# Fitting a nanobody to a charged helical surface

A binding site that mixes hydrophobic and charged side chains poses two problems at once. A binder must cover the nonpolar groups closely enough to exclude water, while leaving nearby charges either solvated or suitably paired. The putative integrase N-terminal domain-containing protein from a Gammaproteobacteria bacterium offered such a site, with phenylalanines and leucine lying among arginines and glutamates on a largely helical surface.

Target sequence: MRQLHFDLLRLLEDDRRGSHATRRARRFALAQAAETLHGLGYRGLRARGFKGRHVDALVAEWRRQGLSDGTVKNRLAHLRWLARRIGKPGIVRKDNASYGVGSPCGT

Starting nanobody (VHH): EVQLVESGGGVVQPGGSLRLSCAASGSISGVLLMAWYRQAPGKQRELVALIMSSGVTYSADSVKGRFTISRVNAKDTVYLQMNSLRPEDTALYYCYMLGQNAGIPYEYWGQGTLVTVSS

Predicted starting complex, target first:
């Protein structure tokens, strides 16, 4: 069974667009998200099995940990990259306020 | 600047074993994961195994049951025990570390250590 960490790092290896700093930040953000989901019990999850409920679980856990709205917004942006990469752009809602994050992202 | 130093590569016969090691040249903090990648001639670099800061490990299907990644927390050293080696395991093996320091992500790559499995 493939693990989410492996899937995410392989997808990132295949995409060489963007600066080194941007790609490094994305690797970190997505690897950290995979670790969080693993700790929440999502142990058999593959990248292409990523769903809206996993995004919700991540945001809930990040807010429980006390992460700032800015940090959560940044991580949501990386999750939107992932959602596009796996062909499921709708699994991350466009409006950040729907996740309880301070500023709304469009109407 | 931290450098990763790999060692333990070499030439072995099929069915043999090697243990790769990787150590950082200085203190690092905030490590999220450590990994081994490999690149065979004419192929894309591939992730072989990783270990999370939590201690959780993962391996590629092609090496499951044969390769084991481990770490020594006090020294920021990561190992790859490679058993039952096959000619297709011949590659340059790279150590990789990913983390953050004071909120700034970092990543480090080693220069690689060559493993040759000759039939």
């Amino acid at each position: 069974m493939r693990q989410l960490h492996f899937d995410l790092l392989r997808l990132l290896e295949d995409d060489r667009r963007g600066s080194h700093a941007t790609r490094r930040a994305r690797r970190f953000a997505l690897a950290q998200a995979a670790e969080t989901l693993h700790g929440l019990g999502y142990r058999g999850l593959r990248a292409r099995g990523f769903k809206g409920r996993h995004v919700d679980a991540l945001v809930a856990e990040w807010r429980r940990q006390g992460l700032s709205d800015g940090t959560v917004k940044n991580r949501l942006a990386h999750l939107r990259w992932l959602a596009r990469r796996i062909g499921k752009p709708g699994i991350v809602r466009k409006d950040n306020a729907s996740y309880g994050v301070g500023s709304p992202c469009g109407t | 600047e931290v450098q990763l130093v790999e060692s333990g590569g070499g030439v072995v016969q099929p069915g043999g074993s090697l243990r790769l090691s990787c150590a950082a040249s200085g203190s690092i903090s905030g490590v999220l994961l450590m990994a081994w990648y490999r690149q065979a001639p004419g192929k894309q670099r591939e992730l072989v195994a990783l270990i999370m800061s939590s201690g959780v490990t993962y391996s590629a299907d092609s090496v499951k049951g044969r390769f084991t990644i481990s770490r020594v927390n006090a020294k920021d050293t990561v190992y790859l025990q490679m058993n039952s080696l096959r000619p297709e395991d011949t590659a340059l093996y790279y150590c990789y570390m990913l983390g953050q320091n004071a909120g700034i992500p970092y990543e480090y790559w080693g220069q690689g250590t060559l493993v040759t499995v000759s039939s």

All structures and outcomes described here were computational predictions, not measurements. Residues are numbered sequentially along each chain, without an antibody numbering scheme.

In the starting model, the binder's CDR2 and adjacent framework covered target H5, F6 and L9, while CDR1 and CDR3 converged on target F28. Binder R45 and E107 formed salt bridges with target E13 and R27, respectively. Each step mutated the binder and compared the variant with the parent sequence, meaning the best design up to that point.

## The contacts with target F28, F6 and L9

Step 1 examined L98V, and the predicted result was a large loss of binding relative to the parent sequence. In CDR3, L98 had rested against target R27 and F28, but the valine variant could not be placed reliably on the target. Valine is shorter and branches closer to the backbone, so it probably could not fill the same space.

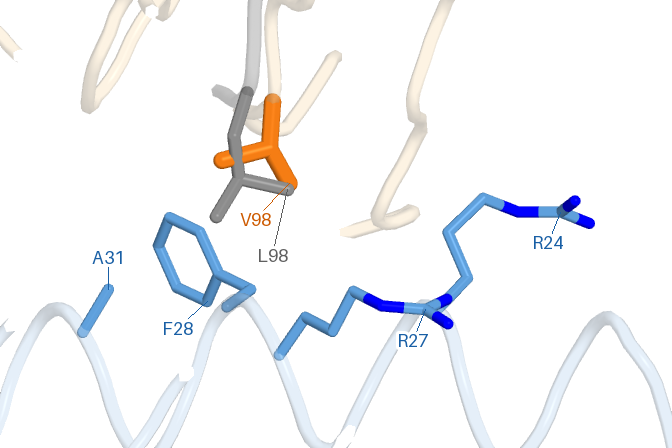
L98V beside target R24, R27, F28 and A31, with the old side chain in gray, the new one in orange and target residues in blue. These views use one predicted model apiece and draw its polar contacts as dashes; the text goes by what most predictions agree on, which may be fewer bonds.

For the Y58F variant in step 2, the modelled interface bound better. The CDR2 tyrosine had contacted target Q3, H5 and F6. Phenylalanine kept H5 and F6 and met R2 in place of Q3, suggesting that the hydroxyl contributed little to this patch. Y58F joined the parent sequence.

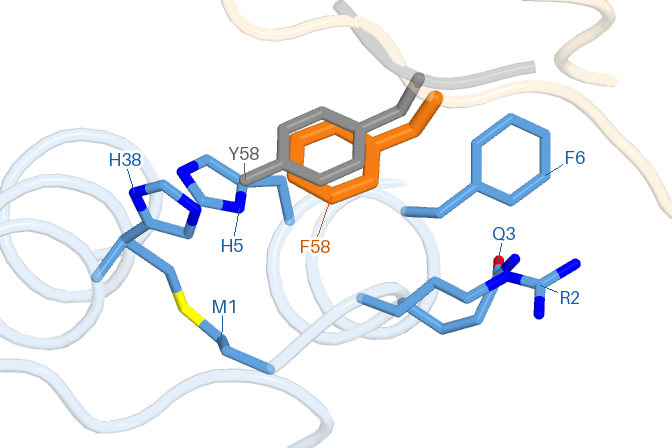
Y58F with target R2, Q3, H5, F6 and H38.

With L33M in step 3, the binder was predicted to grip the target better. In the parent model, this CDR1 leucine only grazed target L9 and A31, whereas methionine settled against L9. Its flexible, unbranched chain may have reached that hydrophobic surface more easily. The mutation was retained.

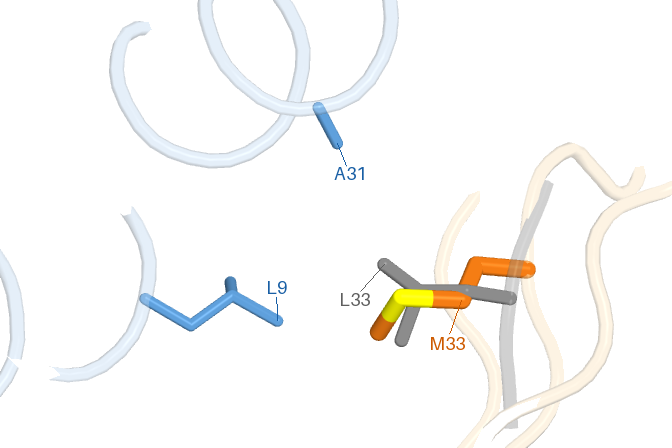
L33M near target L9 and A31.

## CDR1, CDR2 and their surroundings

For the binder carrying L32Y + F58T in step 4, predicted association was strongly disfavored. Binder L32 had nestled among target F28, A31 and Q32, and F58 had lain against target Q3, H5, F6 and H38. No dependable complex emerged. Tyrosine may have crowded the first site, but the paired mutations could not be judged separately.

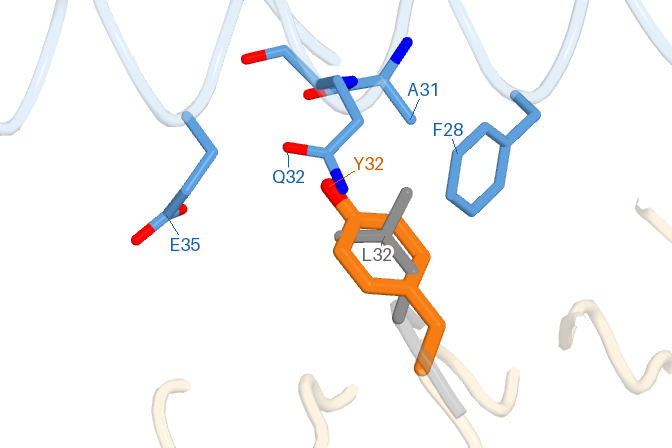
L32Y with target F28, A31, Q32 and E35.

In step 5, L32E + S54D conferred greatly diminished predicted binding, and the variant had no well-defined position on the target. One carboxylate replaced the leucine beside target F28, and another replaced the serine that hydrogen-bonded to target E35. Burial of the first charge and repulsion of the second were both plausible costs.

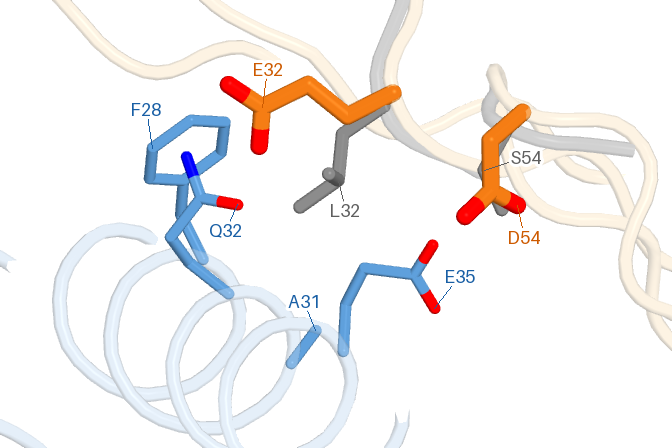
L32E + S54D laid onto the earlier design's pose, near target F28, A31, Q32 and E35.

With L50F + G99E in step 6, computed binding came out much weaker. Binder L50 had contacted target F6, but phenylalanine met H5 and L9 instead. Position 99 skimmed target F28 as either glycine or glutamate. Despite some new contacts elsewhere, binder M33 lost target L9 and binder L47 lost target F6, suggesting a disturbed hydrophobic center.

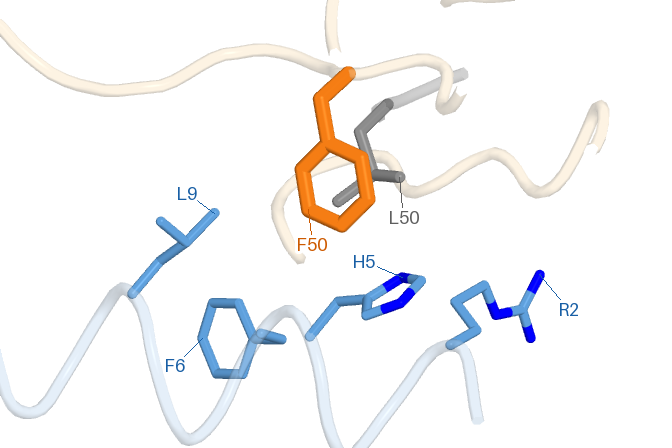
L50F with target R2, H5, F6 and L9.

Step 7 examined M33L + F58M, and the result was a loss in predicted binding. The restored leucine still reached target L9, while M58 kept target Q3 and F6, gained R2 and gave up H5 and H38. The hydrogen bond from binder S54 to target E35 also disappeared. Reversing the gain of step 3 may have contributed, so the cost of M58 itself remained unclear.

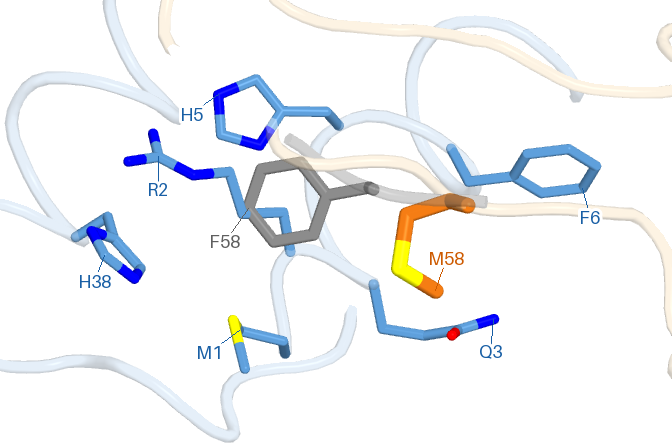
F58M with target R2, Q3, H5, F6 and H38.

## CDR3 and the loops beside it

For the Y96W variant in step 8, the modelled interface bound worse. At the base of CDR3, tyrosine had made only glancing contact with target R27, and tryptophan merely brushed target L9 and R27. Binder P105 gained contact with target R24, but binder E107 lost a hydrogen bond to target H20. The larger ring apparently added bulk without burying much useful surface.

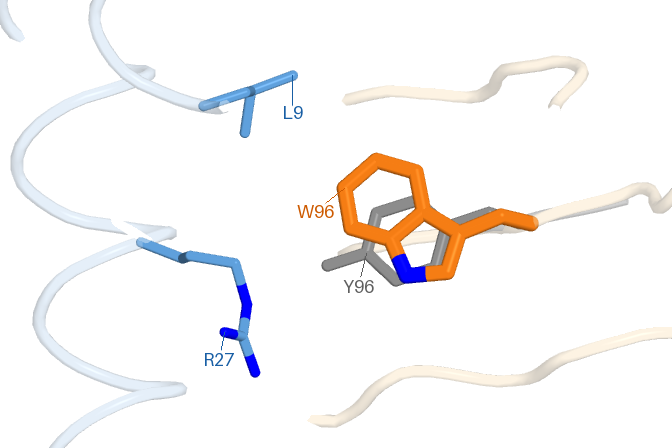
Y96W near target L9 and R27.

With M52H + Q100Y in step 9, the binder was predicted to grip far more weakly. Binder M52 had stretched between target H5 and E35, and Q100 had leaned on target F28. Both flexible chains became rigid rings, either of which may have fitted poorly, and the binding geometry was left unresolved.

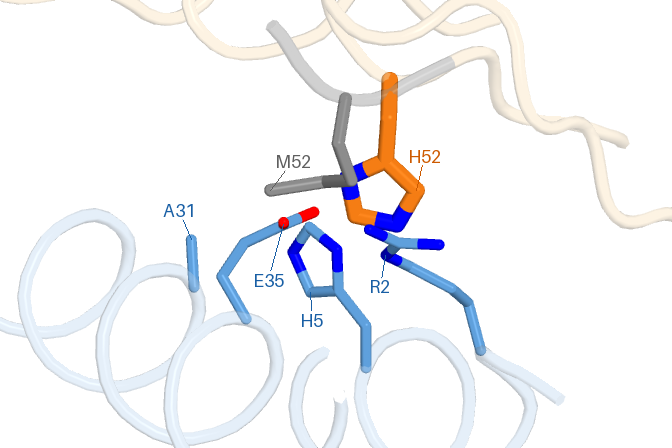
M52H with target R2, H5, A31 and E35.

For L98R + E107R in step 10, computed association was heavily disfavored, with no trustworthy arrangement of the complex. The mutations removed the leucine against target R27 and F28, along with the glutamate that contacted target R24, paired with R27 and hydrogen-bonded to H20. Bringing positive charges toward this arginine-rich helix probably added repulsion to those losses.

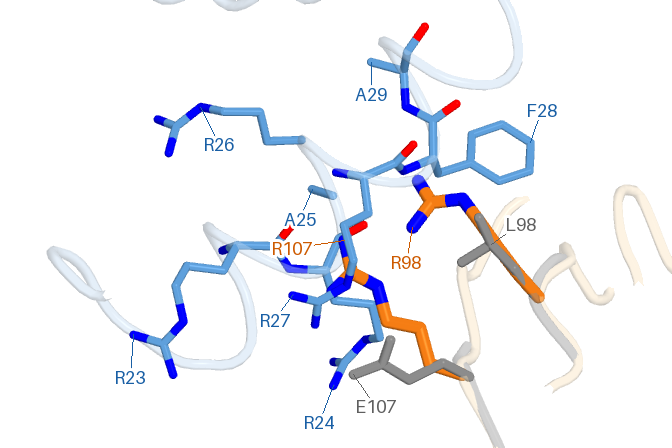
L98R + E107R laid onto the earlier design's pose, beside target R23, R24, R27 and F28.

In step 11, G99N conferred much poorer predicted binding. The glycine had made only marginal contact with target F28, yet the asparagine variant found no convincing binding mode. Contacts did not explain so large an effect. Glycine may have allowed a backbone shape or close approach that a side chain hindered.

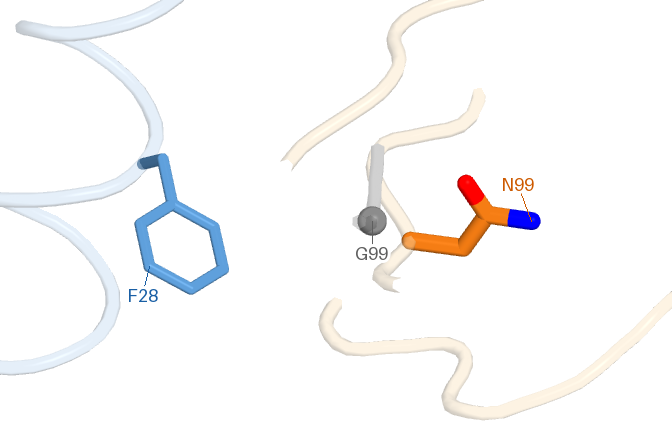
G99N beside target F28.

With F58L + G99F in step 12, modelled binding came out far weaker, and the nanobody's placement was uncertain. Leucine replaced the ring against target Q3, H5, F6 and H38, while phenylalanine introduced bulk near target F28. The result was consistent with a need for glycine at binder position 99, although it did not isolate that mutation.

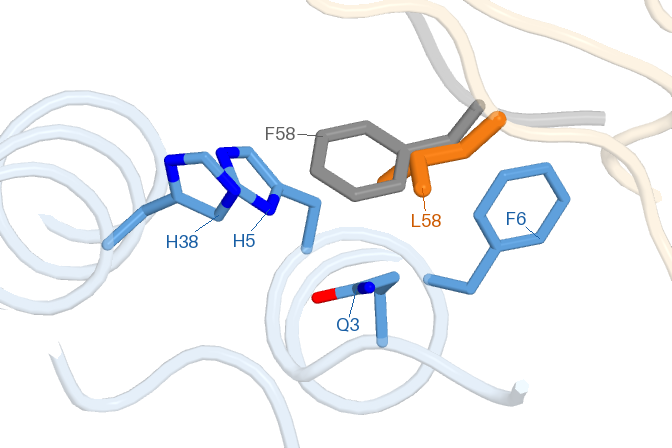
F58L with target Q3, H5, F6 and H38.

## The patch around target H5 and E35, and the F28 face

Step 13 examined M52D + S54G, and the prediction was a severe loss of binding, without a reliable model of the complex. Aspartate put a negative charge where methionine had touched target H5 and E35, and glycine removed the hydroxyl that bonded to E35. The target's carboxylate thus lost a partner and probably gained a repulsive neighbor.

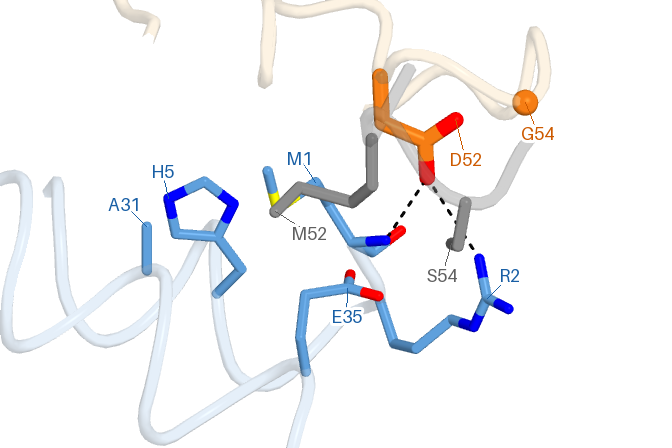
M52D + S54G with target R2, H5, A31 and E35.

For the M52A + Q100Y variant in step 14, the computed interface bound much worse. Alanine scarcely reached target H5 and E35, whereas Y100 preserved the contact with target F28. Binder M33 and L50 picked up target H5, and M33 lost target L9. A gap left by methionine was a plausible cause, but Q100Y, also present in step 9, could have shared responsibility.

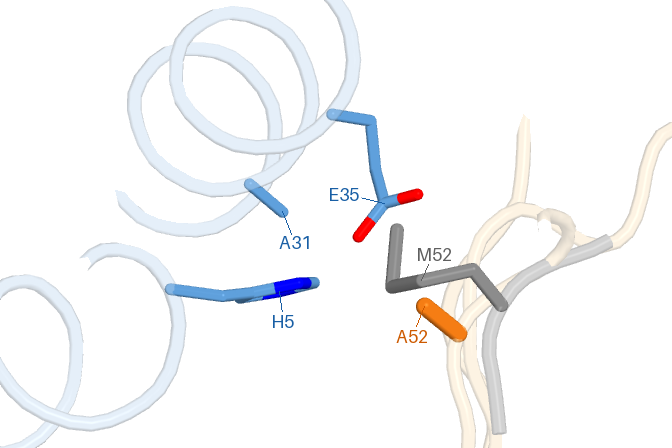
M52A with target H5, A31 and E35.

With L98Y in step 15, the binder was predicted to grip worse, and it adopted a different pose. Instead of lying against target R27 and F28, the tyrosine hydrogen-bonded to target D95 and contacted A97 and S98. Together with the valine result, this suggested that the original site suited the particular size and shape of leucine.

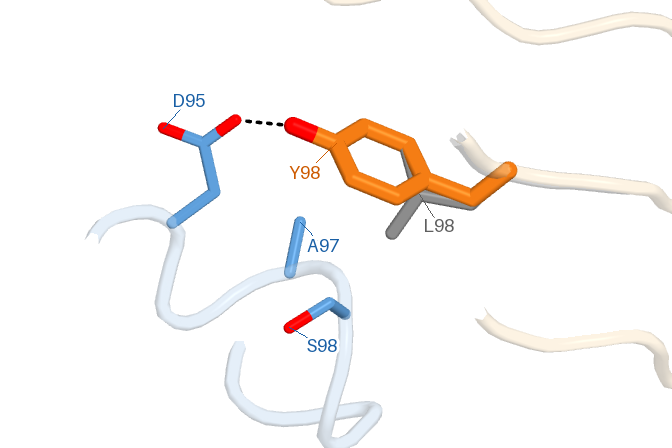
L98Y near target D95, A97 and S98, with the old binder laid onto the new pose.

For the binder carrying V56K + Q100I in step 16, predicted association was strongly disfavored. Binder V56 had touched target H38, and Q100 had touched target F28, but no credible complex formed in the variant's model. Either a long, charged chain in CDR2 or a β-branched residue in CDR3 might have upset the fit.

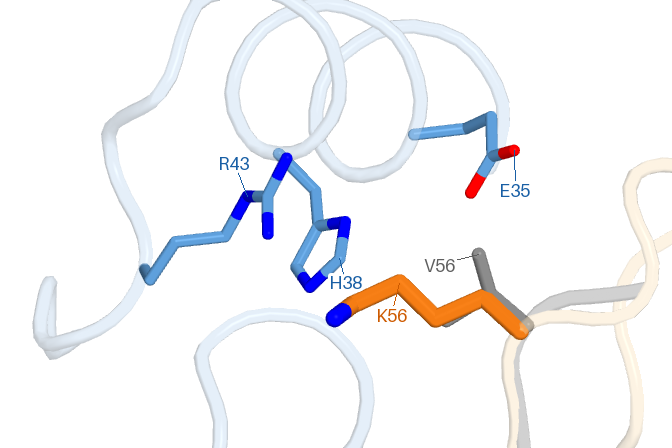
V56K laid onto the earlier design's pose, near target E35, H38 and R43.

## Positions in and around the three CDRs

In step 17, F58T + Y96G conferred improved predicted binding. Threonine kept target Q3 and F6 but relinquished H5 and H38, and glycine gave up the faint contact with target R27. Binder L50 gained target H5 and binder M52 gained target A31, although binder R45 drew near the like-charged target R27 and the hydrogen bond to target H20 was lost.

Smaller side chains may have let the surfaces settle together, but neither mutation could be credited alone. Both entered the parent sequence. Because F58T was tolerated here, L32Y became the likelier cause of the loss in step 4.

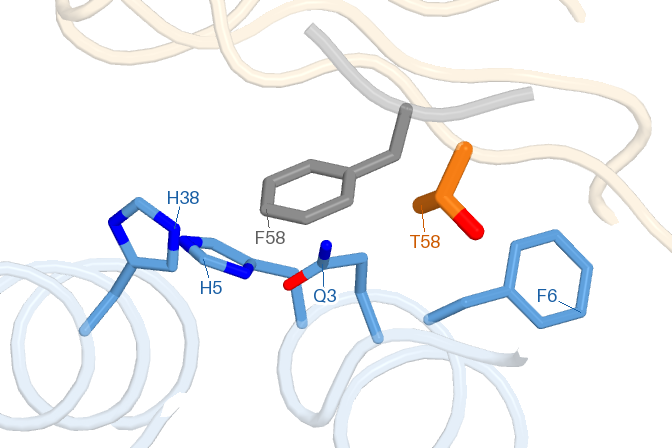
F58T with target Q3, H5, F6 and H38.

With L32R + P105V in step 18, computed binding came out far weaker, and no consistent pose was found. Binder L32 had contacted target F28, A31 and Q32, and P105 had contacted target A25 and F28. Both flanks of F28 therefore changed, one gaining a charge and the other losing the backbone constraint of proline. Either could have been costly.

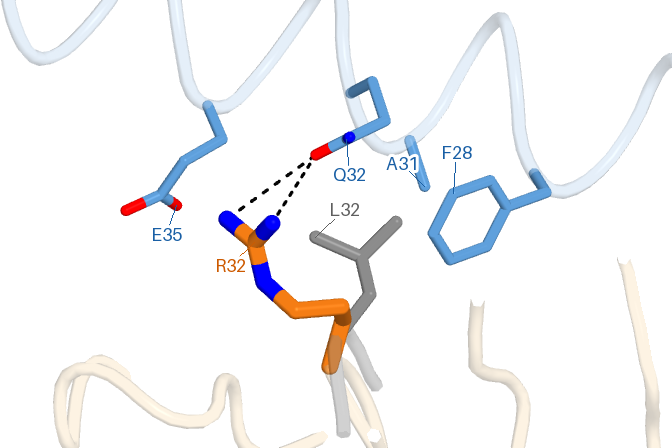
L32R with target F28, A31, Q32 and E35.

Step 19 examined V31A + T57I, and the result was a gain in predicted binding. Binder position 31 made no lasting target contact before or after, and position 57 lost its light touch on target Q3. A hydrogen bond appeared between framework Q44 and the backbone of target E13. Direct contacts at the mutated positions did not explain the gain, which may have been indirect. Both mutations were kept.

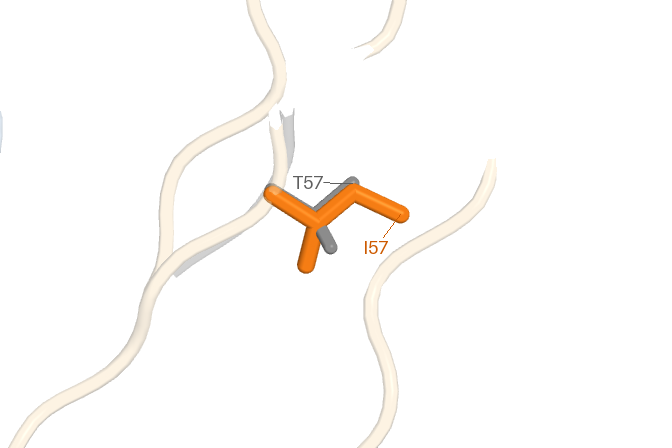
T57I, with no target residue close enough to be drawn.

## What the target asks of a binder

The best design overall carried V31A + L33M + T57I + Y58T + Y96G. It was predicted to bind far better than the starting nanobody, and its interface was modelled with confidence.

Final sequence: EVQLVESGGGVVQPGGSLRLSCAASGSISGALMMAWYRQAPGKQRELVALIMSSGVITSADSVKGRFTISRVNAKDTVYLQMNSLRPEDTALYYCGMLGQNAGIPYEYWGQGTLVTVSS

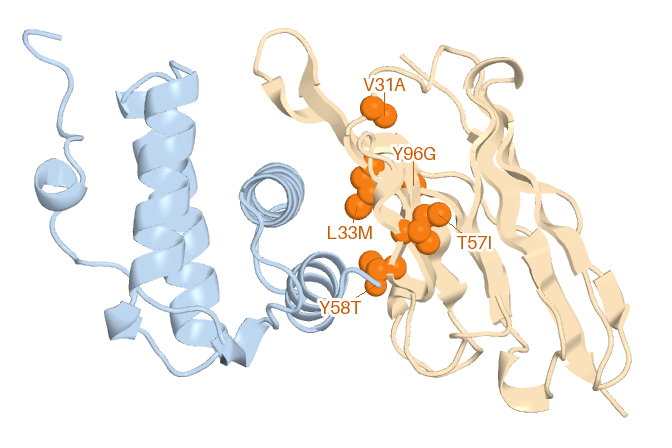
The whole final complex, with the target in pale blue, the binder in pale orange and side chains that differ from the start as orange spheres.

The predictions favored close coverage of two hydrophobic patches. Target F28 was surrounded by binder L32, L98, Q100 and P105, with glycine at position 99. The clearest evidence supported L98 and G99, where single mutations lowered predicted binding. The other three were changed only in pairs, always unfavorably.

Around target H5, F6 and L9, the favored side chains were mostly aliphatic: binder M33, L47, L50, M52, V56 and A60. Position 58 consistently reached target F6 but did not require a ring, since threonine served when accompanied by G96.

At the margins, the favored models retained complementary polar partners: binder S54 for target E35, binder R45 and Q44 for target E13, and binder E107 for target R27. The predictions argued against extra bulk at binder positions 96, 98 and 99. Less directly, they argued against charges in the hydrophobic contacts, acids facing target E35 and added arginines facing target R24 and R27.